Mutations at the interface of a minibinder and a DUF2442 protein

The starting design is a 64-residue minibinder that rests its first two helices against a DUF2442 domain-containing protein from Alphaproteobacteria. All structures and binding changes described here are computed, not measured.

Target sequence: MFESVIKAKHIDGYKIWLTFDDGSAGEIDLTRSLKNRGGVFRPLRNMEYFKKFKIENDTLSWNNGADLAPEFLYEMLKKETKNKTNLTKHA

Starting binder: MSDERRELYAQRALRDLRELVRGATPEEKRRALEKYTDRYRLLFDTEAGYQAFVARLRRVVAAA

Predicted complex (target, then binder):
């Protein structure tokens, strides 16, 4: 089973709530990922353009042809979940 | 992400690209190469790692 994005909802800024077909879901933050990117990713620095994402070919996509590897999004989701767990531990 | 997991994802991408460009025209090969270099840019933490991956993609397209 490949990592497949089935739902995406904008939260705030560059934060998106993603749902994968294996049931994994959560918030990711693309701020650092997109900060210094050019080419097809440069328009995403405009928030109005960024917000017009869609799900195409099982991942986040934009009308100019930019998309993100679903593997990358899945790994970022796992990293964000692990970070939240670490922060609440107070060890 | 571990280097081992990144390599697993890279090998899947190379396999997918090889199938995509089988019998493709030169224009289709150029578009596929551009798409894959953009799509996987964020998978790599370092410029050196990314450029090594791009070289692998180019070899797949050239061999097709």
């Amino acid at each position: 089973m490949f990592e497949s994005v089935i739902k995406a909802k904008h939260i705030d800024g560059y934060k998106i709530w993603l749902t994968f077909d294996d049931g994994s879901a959560g918030e990711i933050d693309l701020t650092r990922s997109l900060k210094n990117r050019g080419g097809v990713f440069r328009p995403l620095r405009n928030m109005e353009y960024f917000k017009k994402f869609k799900i195409e070919n099982d991942t986040l996509s934009w009308n100019n042809g930019a998309d993100l590897a679903p593997e990358f999004l899945y790994e970022m989701l796992k990293k964000e979940t692990k970070n939240k767990t670490n922060l609440t531990k107070h060890a | 992400m571990s280097d081992e997991r990144r390599e697993l994802y890279a090998q899947r991408a190379l396999r997918d690209l090889r199938e995509l460009v089988r019998g493709a025209t030169p224009e289709e090969k150029r578009r596929a190469l551009e798409k894959y270099t953009d799509r996987y840019r964020l998978l790599f933490d370092t410029e050196a790692g990314y450029q090594a991956f791009v070289a692998r993609l180019r070899r797949v397209v050239a061999a097709a």

On helix 1 of the binder, R5 forms a salt bridge with target E75, and Y9 hydrogen bonds to target E3 and E75. Binder R12 lies against target F2 and pairs with target E3. On helix 2, K35 and R39 form salt bridges with target D67, while L42 and L43 cover target F72. Every mutation is made in the binder, and each variant is compared with the best design so far, called the template.

Carrying M1N and L43I, the binder is predicted to bind worse than the template. Binder M1 originally touches target E75, and L43 touches target F72. The variant cannot be placed reliably, so the effects of a polar first residue and a differently branched side chain at 43 remain unresolved.

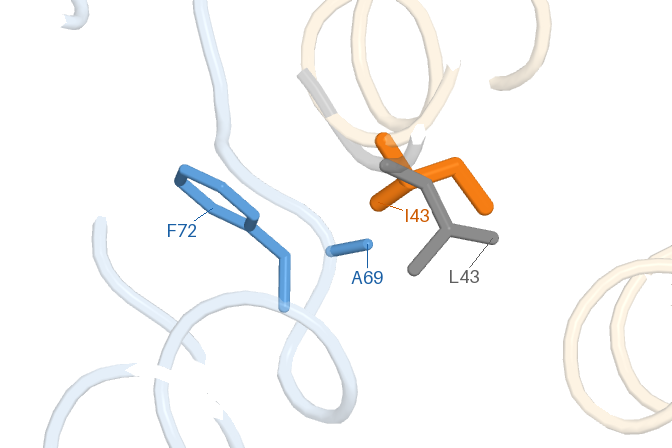
L43I is shown near target A69 and F72, with the old side chain in gray, the new one in orange and target residues in blue. Throughout, dashed lines are the polar contacts of just the one model drawn; only those that persist from model to model count as bonds in the text.

Swap in R39E and Y40R, and the design ends up a weaker binder in the prediction, with no dependable pose. Glutamate at 39 replaces a salt bridge partner of target D67 with a like charge, which probably repels it. Arginine at 40 also removes the ring that rests on target A69.

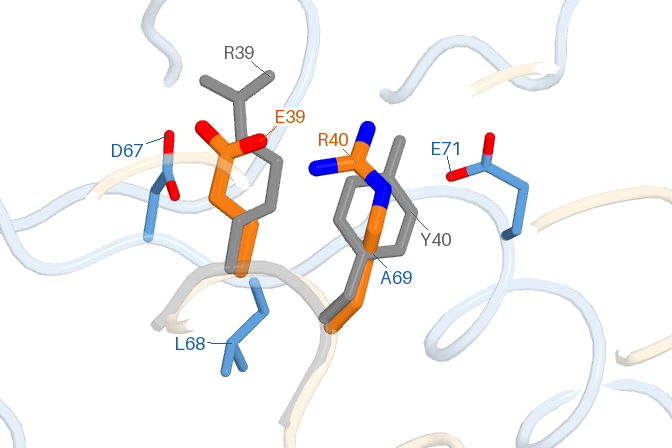
R39E and Y40R are overlaid on the template's pose beside target D67, L68, A69 and E71.

In the M1L and Y9N variant, the modelled association is weaker than in the template, and its geometry is uncertain. Asparagine may be too short to reproduce the hydrogen bonds from Y9 to target E3 and E75, although the change at binder M1 could also contribute.

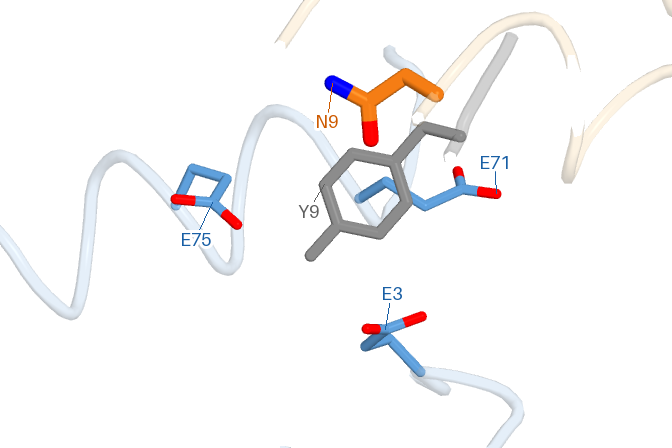
Y9N is shown with target E3, E71 and E75.

With Y9F and R12A applied, binding is expected to be reduced. Phenylalanine lacks the hydroxyl that Y9 offers the target's glutamates, and alanine has little with which to reach target F2 or E3. No clear pose emerges, but the combined loss of polar groups is a plausible cause.

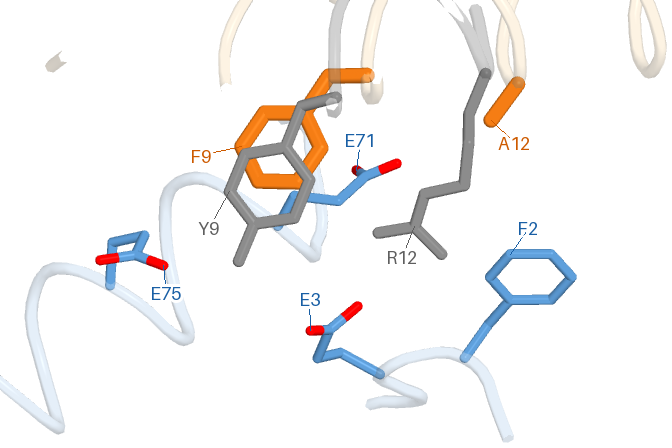
Y9F and R12A are shown with target F2, E3, E71 and E75.

Carrying Y9L and R39F, the binder is computed to bind worse, and its placement is unsettled. Leucine cannot make the side-chain hydrogen bonds of Y9, and phenylalanine cannot form a salt bridge with target D67. Both put hydrocarbon beside acidic groups, which is likely a poor match.

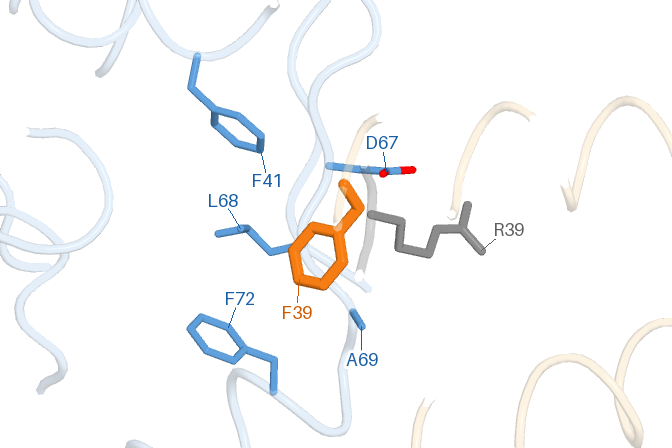
R39F is shown among target F41, D67, L68, A69 and F72.

Swapping in D38A and L42A gives a weaker predicted binder with no reliable pose. In the template, D38 touches target V40, and L42 nestles among target S33, R37, L68 and F72. Alanine probably leaves that hollow underfilled, though the two truncations cannot be separated.

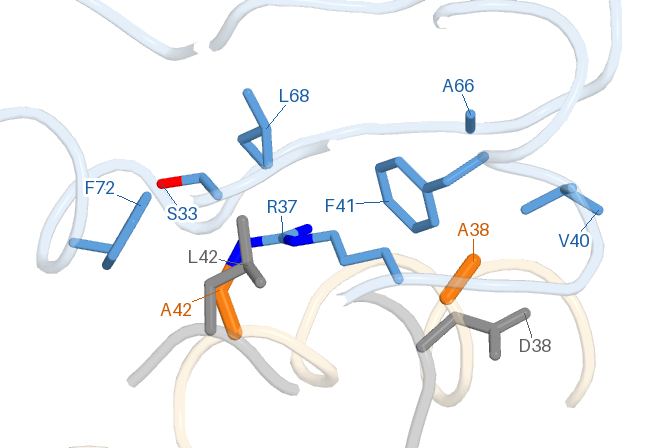
L42A and D38A are shown with target residues including S33, R37, V40, L68 and F72.

In the L8R and D16R variant, predicted binding is stronger than in the template. Neither original residue has a steady target contact. R16 now lies against target F2, R8 has no steady partner, and binder R41 stops packing against target R37. The new contact may help, as may the added positive charge near an acidic surface. This variant becomes the template.

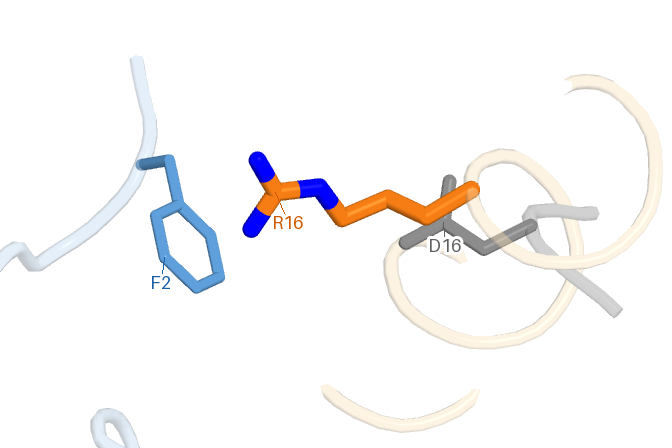
D16R is shown beside target F2.

With R5E and L42F applied, computed binding is greatly reduced, and the binder has no well-defined position. Reversing the charge at 5 presumably turns attraction to target E75 into repulsion. Phenylalanine may also be too bulky for the space L42 fills among target R37, L68 and F72.

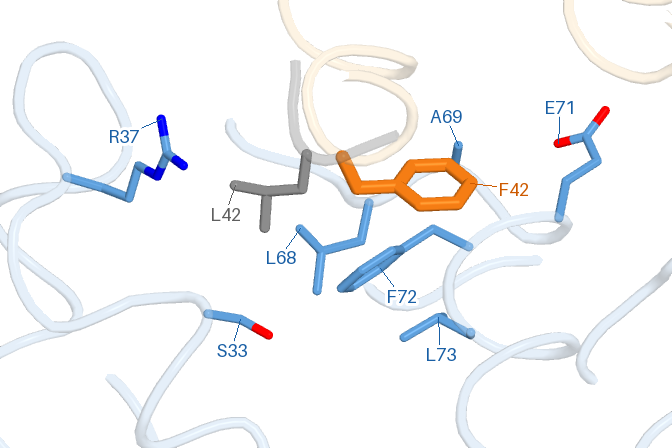
L42F is overlaid on the template's pose among target residues including S33, R37, L68 and F72.

Carrying Y9L and D38R, the binder is predicted to bind worse than the template. Leucine gives up the hydrogen bond from Y9 to target E75, while arginine replaces the aspartate beside target V40. The new contacts are uncertain, but the result resembles the earlier losses involving Y9.

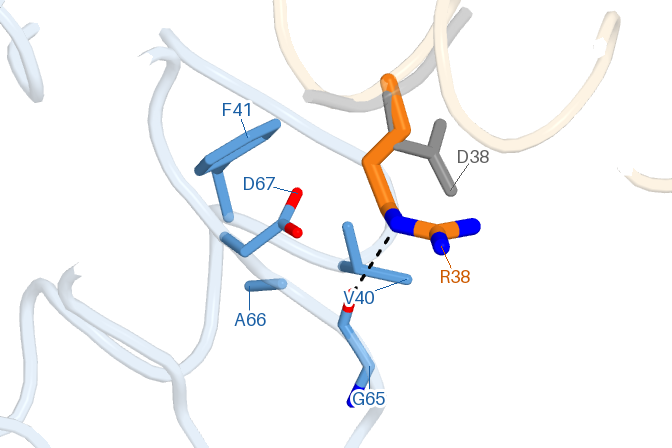
D38R is shown with target V40, F41, G65, A66 and D67.

Swap in L42V and L43M, and the modelled binder ends up far weaker, without a trustworthy pose. Both leucines lie against target F72 in the template. Their replacements are also hydrophobic, which suggests that this patch is sensitive to side-chain length and shape.

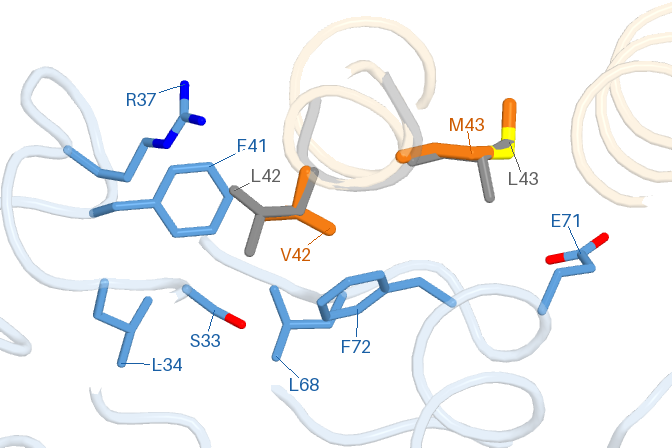
L42V and L43M are overlaid on the template's pose near target residues including R37, L68 and F72.

In the Y40I and L43I variant, the predicted association is far weaker. Template Y40 rests on target A69 and E71, and L43 on target F72. The arrangement afterward is unclear, but isoleucine branches close to the backbone and may fit this helical face poorly at either position.

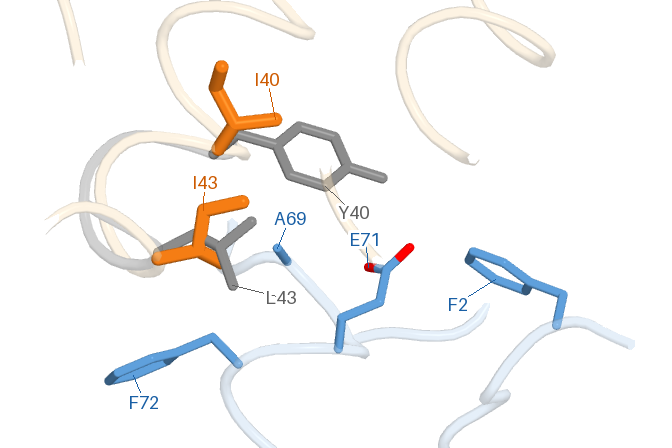
Y40I and L43I are overlaid on the template's pose with target F2, A69, E71 and F72.

With K35L and R41Y applied, expected binding is sharply reduced, and no firm pose is found. Leucine can form neither the salt bridge from K35 to target D67 nor its hydrogen bond to the target G65 backbone. Tyrosine at 41 removes a like charge near target R37, but any benefit appears to be outweighed.

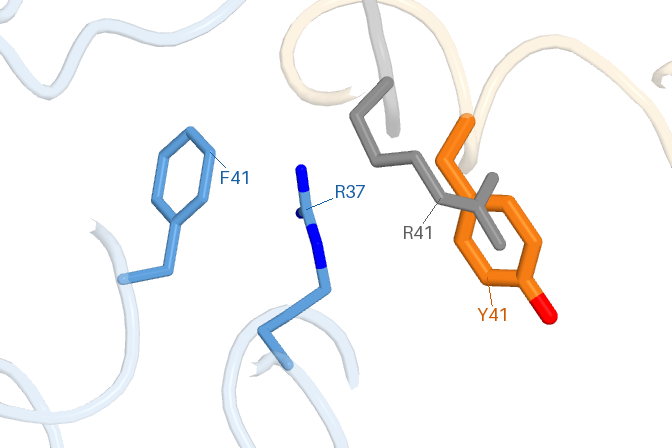
R41Y is shown beside target R37 and F41.

Carrying R5A and R41M, the binder is computed to bind worse and cannot be positioned with confidence. Alanine removes the salt bridge from R5 to target E75. That loss may cost more than neutral methionine gains by easing repulsion from target R37.

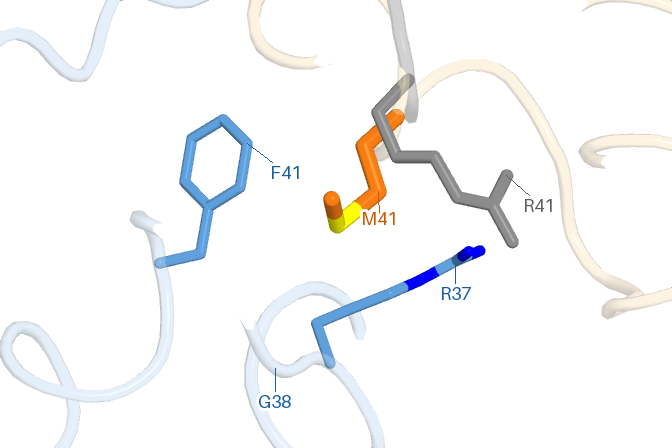
R41M is shown with target R37, G38 and F41.

Swapping in K35R and D38R yields a weaker predicted binder of uncertain orientation. Arginine keeps the charge at 35, but its broader tip may fit target G65 and D67 less well than lysine does. The charge reversal beside target V40 prevents a firm assignment.

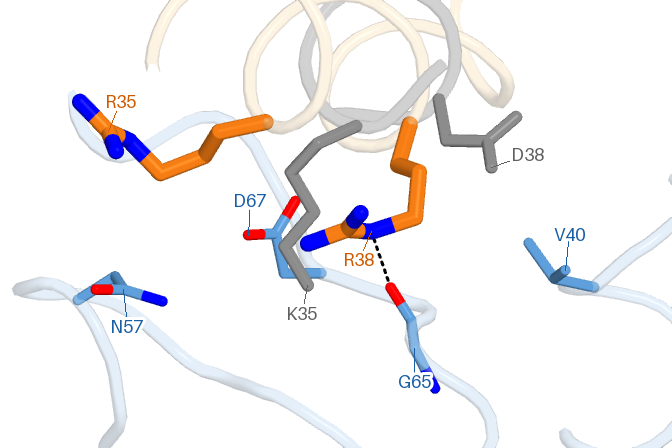
D38R and K35R are shown with target V40, N57, G65 and D67.

In the R16Q and L43H variant, modelled binding is far weaker, with no settled pose. Glutamine shortens and neutralizes the side chain lying on target F2, and histidine replaces the leucine on target F72 with a polar ring. Either could spoil the packing against these aromatic residues.

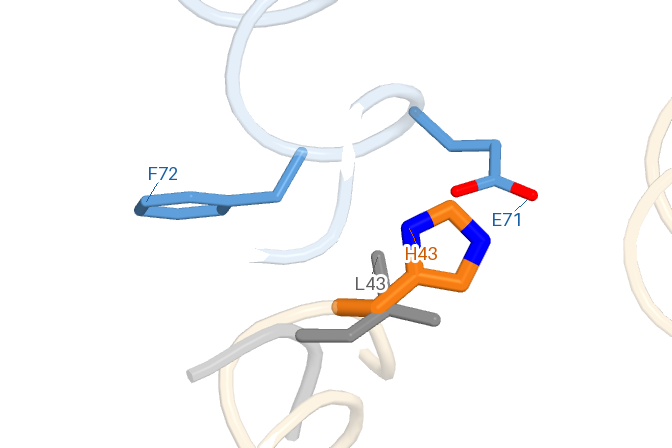
L43H is shown beside target E71 and F72.

With R12N and D38R applied, predicted binding is greatly enhanced. In place of the salt bridge from R12 to target E3, N12 hydrogen bonds to that glutamate and to the target M1 backbone, and packs against target F2 and E71. Binder R38 keeps the contact with target V40 and adds a backbone hydrogen bond with target R37.

Nearby, binder R15 reaches target F2, and R16 gains a hydrogen bond to the target E3 backbone and a salt bridge with target D58. Binder R41 no longer holds its charge close to target R37, while R5 and L42 lose packing against target E75 and L68, respectively. The smaller asparagine may let helix 1 settle more snugly, but neither mutation is tested alone. Both pass into the new template.

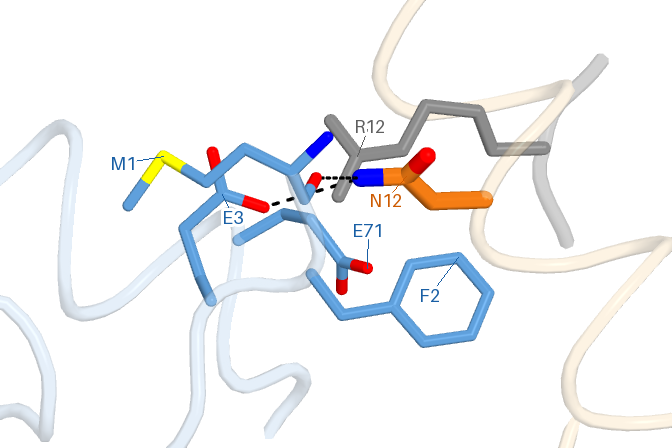
R12N is shown with target M1, F2, E3 and E71.

Carrying A13T and R16M, the binder is expected to bind far worse, and its pose is unresolved. Methionine might still cover target F2, but it cannot replace the salt bridges from R16 to target D58 and E71. Threonine may also crowd a spot where A13 only grazes target E71.

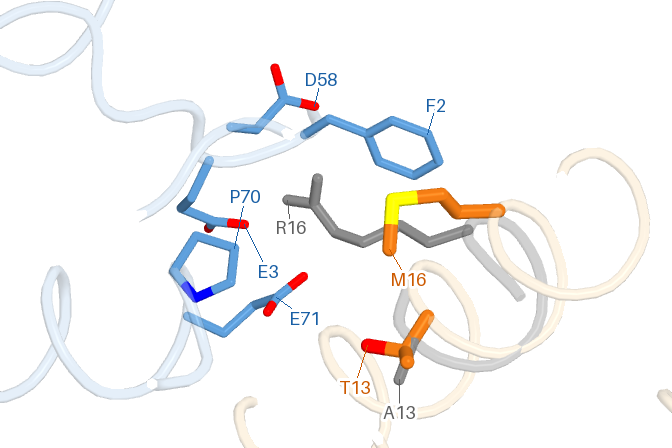
R16M and A13T are overlaid on the template's pose with target F2, E3, D58, P70 and E71.

Swap in Q11E and E19R, and the design ends up a stronger binder in the prediction. Position 11 has no steady target contact before or after. R19, unlike the glutamate it replaces, reaches target F2, joining binder R15 and R16. Fuller coverage of that ring is a plausible explanation, though E11 may contribute indirectly. Both mutations join the template.

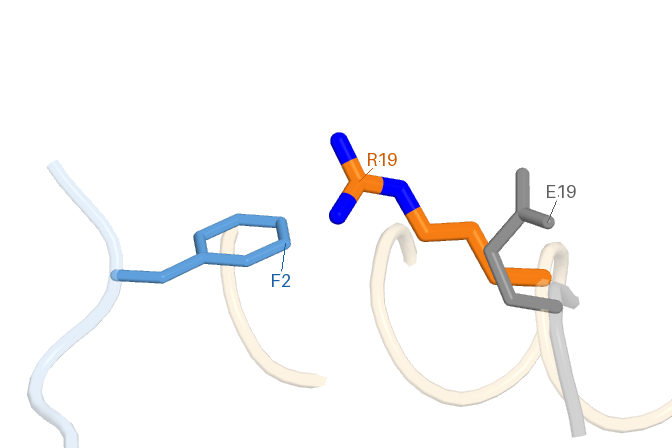
E19R is shown beside target F2.

In the M1E and R41E variant, computed binding is far weaker than in the template. Binder E41 forms a salt bridge with target R37, which R41 only brushes. Binder R38 also gains contact with target F41, and R5 is no longer close to the like charge of target K78. Against this, E1 loses the contact that binder M1 makes with target E75. These contacts do not readily explain so large a decline.

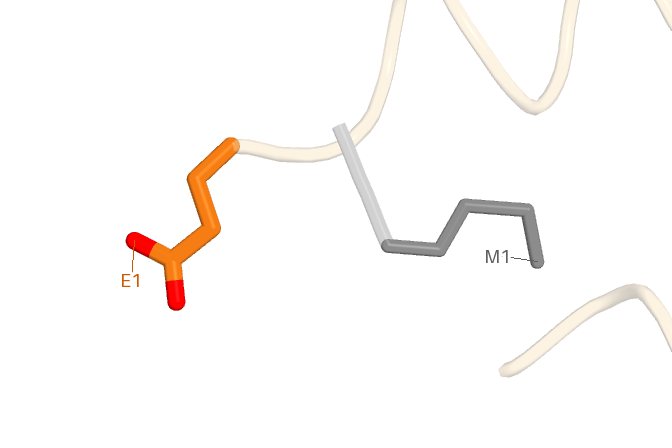
M1E is shown with the old binder overlaid on the new pose and no target residue close enough to draw.

The best design overall carries L8R, Q11E, R12N, D16R, E19R and D38R. It is predicted to bind far better than the starting design, and its interface is modelled with confidence.

Final binder: MSDERRERYAENALRRLRRLVRGATPEEKRRALEKYTRRYRLLFDTEAGYQAFVARLRRVVAAA

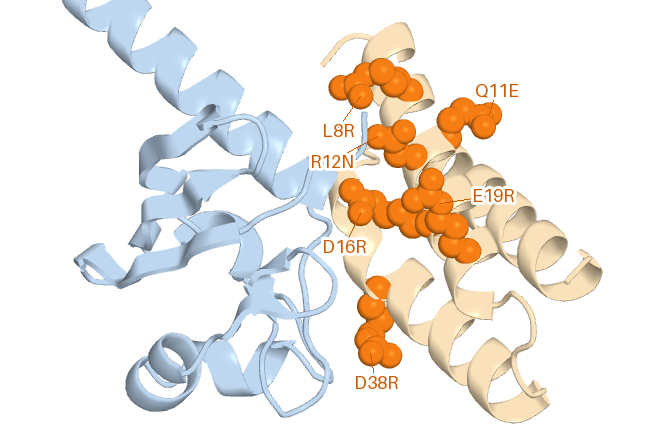
The final complex is shown with the target in pale blue, the binder in pale orange and the side chains that differ from the start as orange spheres.

For this target, the predictions favor an arginine-rich helix 1 that covers target F2 and complements the surrounding acidic residues. Binder R15, R16 and R19 lie against the ring, and R16 also pairs with target D58 and E71. Binder R5 and R8 pair with target E75 and E3, respectively. Between these charges, the favored residues are neutral hydrogen bonders: tyrosine at 9 and a compact asparagine at 12, the latter in combination with R38.

On helix 2, the predictions favor K35 and R39 facing target D67, Y40 on target A69 and E71, and leucines at 42 and 43 over target F72. Because all mutations come in pairs, preferences at single positions remain inferences. With that limit, the predictions argue against reshaping the two leucines, replacing Y9, Y40 or binder M1, and removing the positive charge at 5, 16, 35 or 39.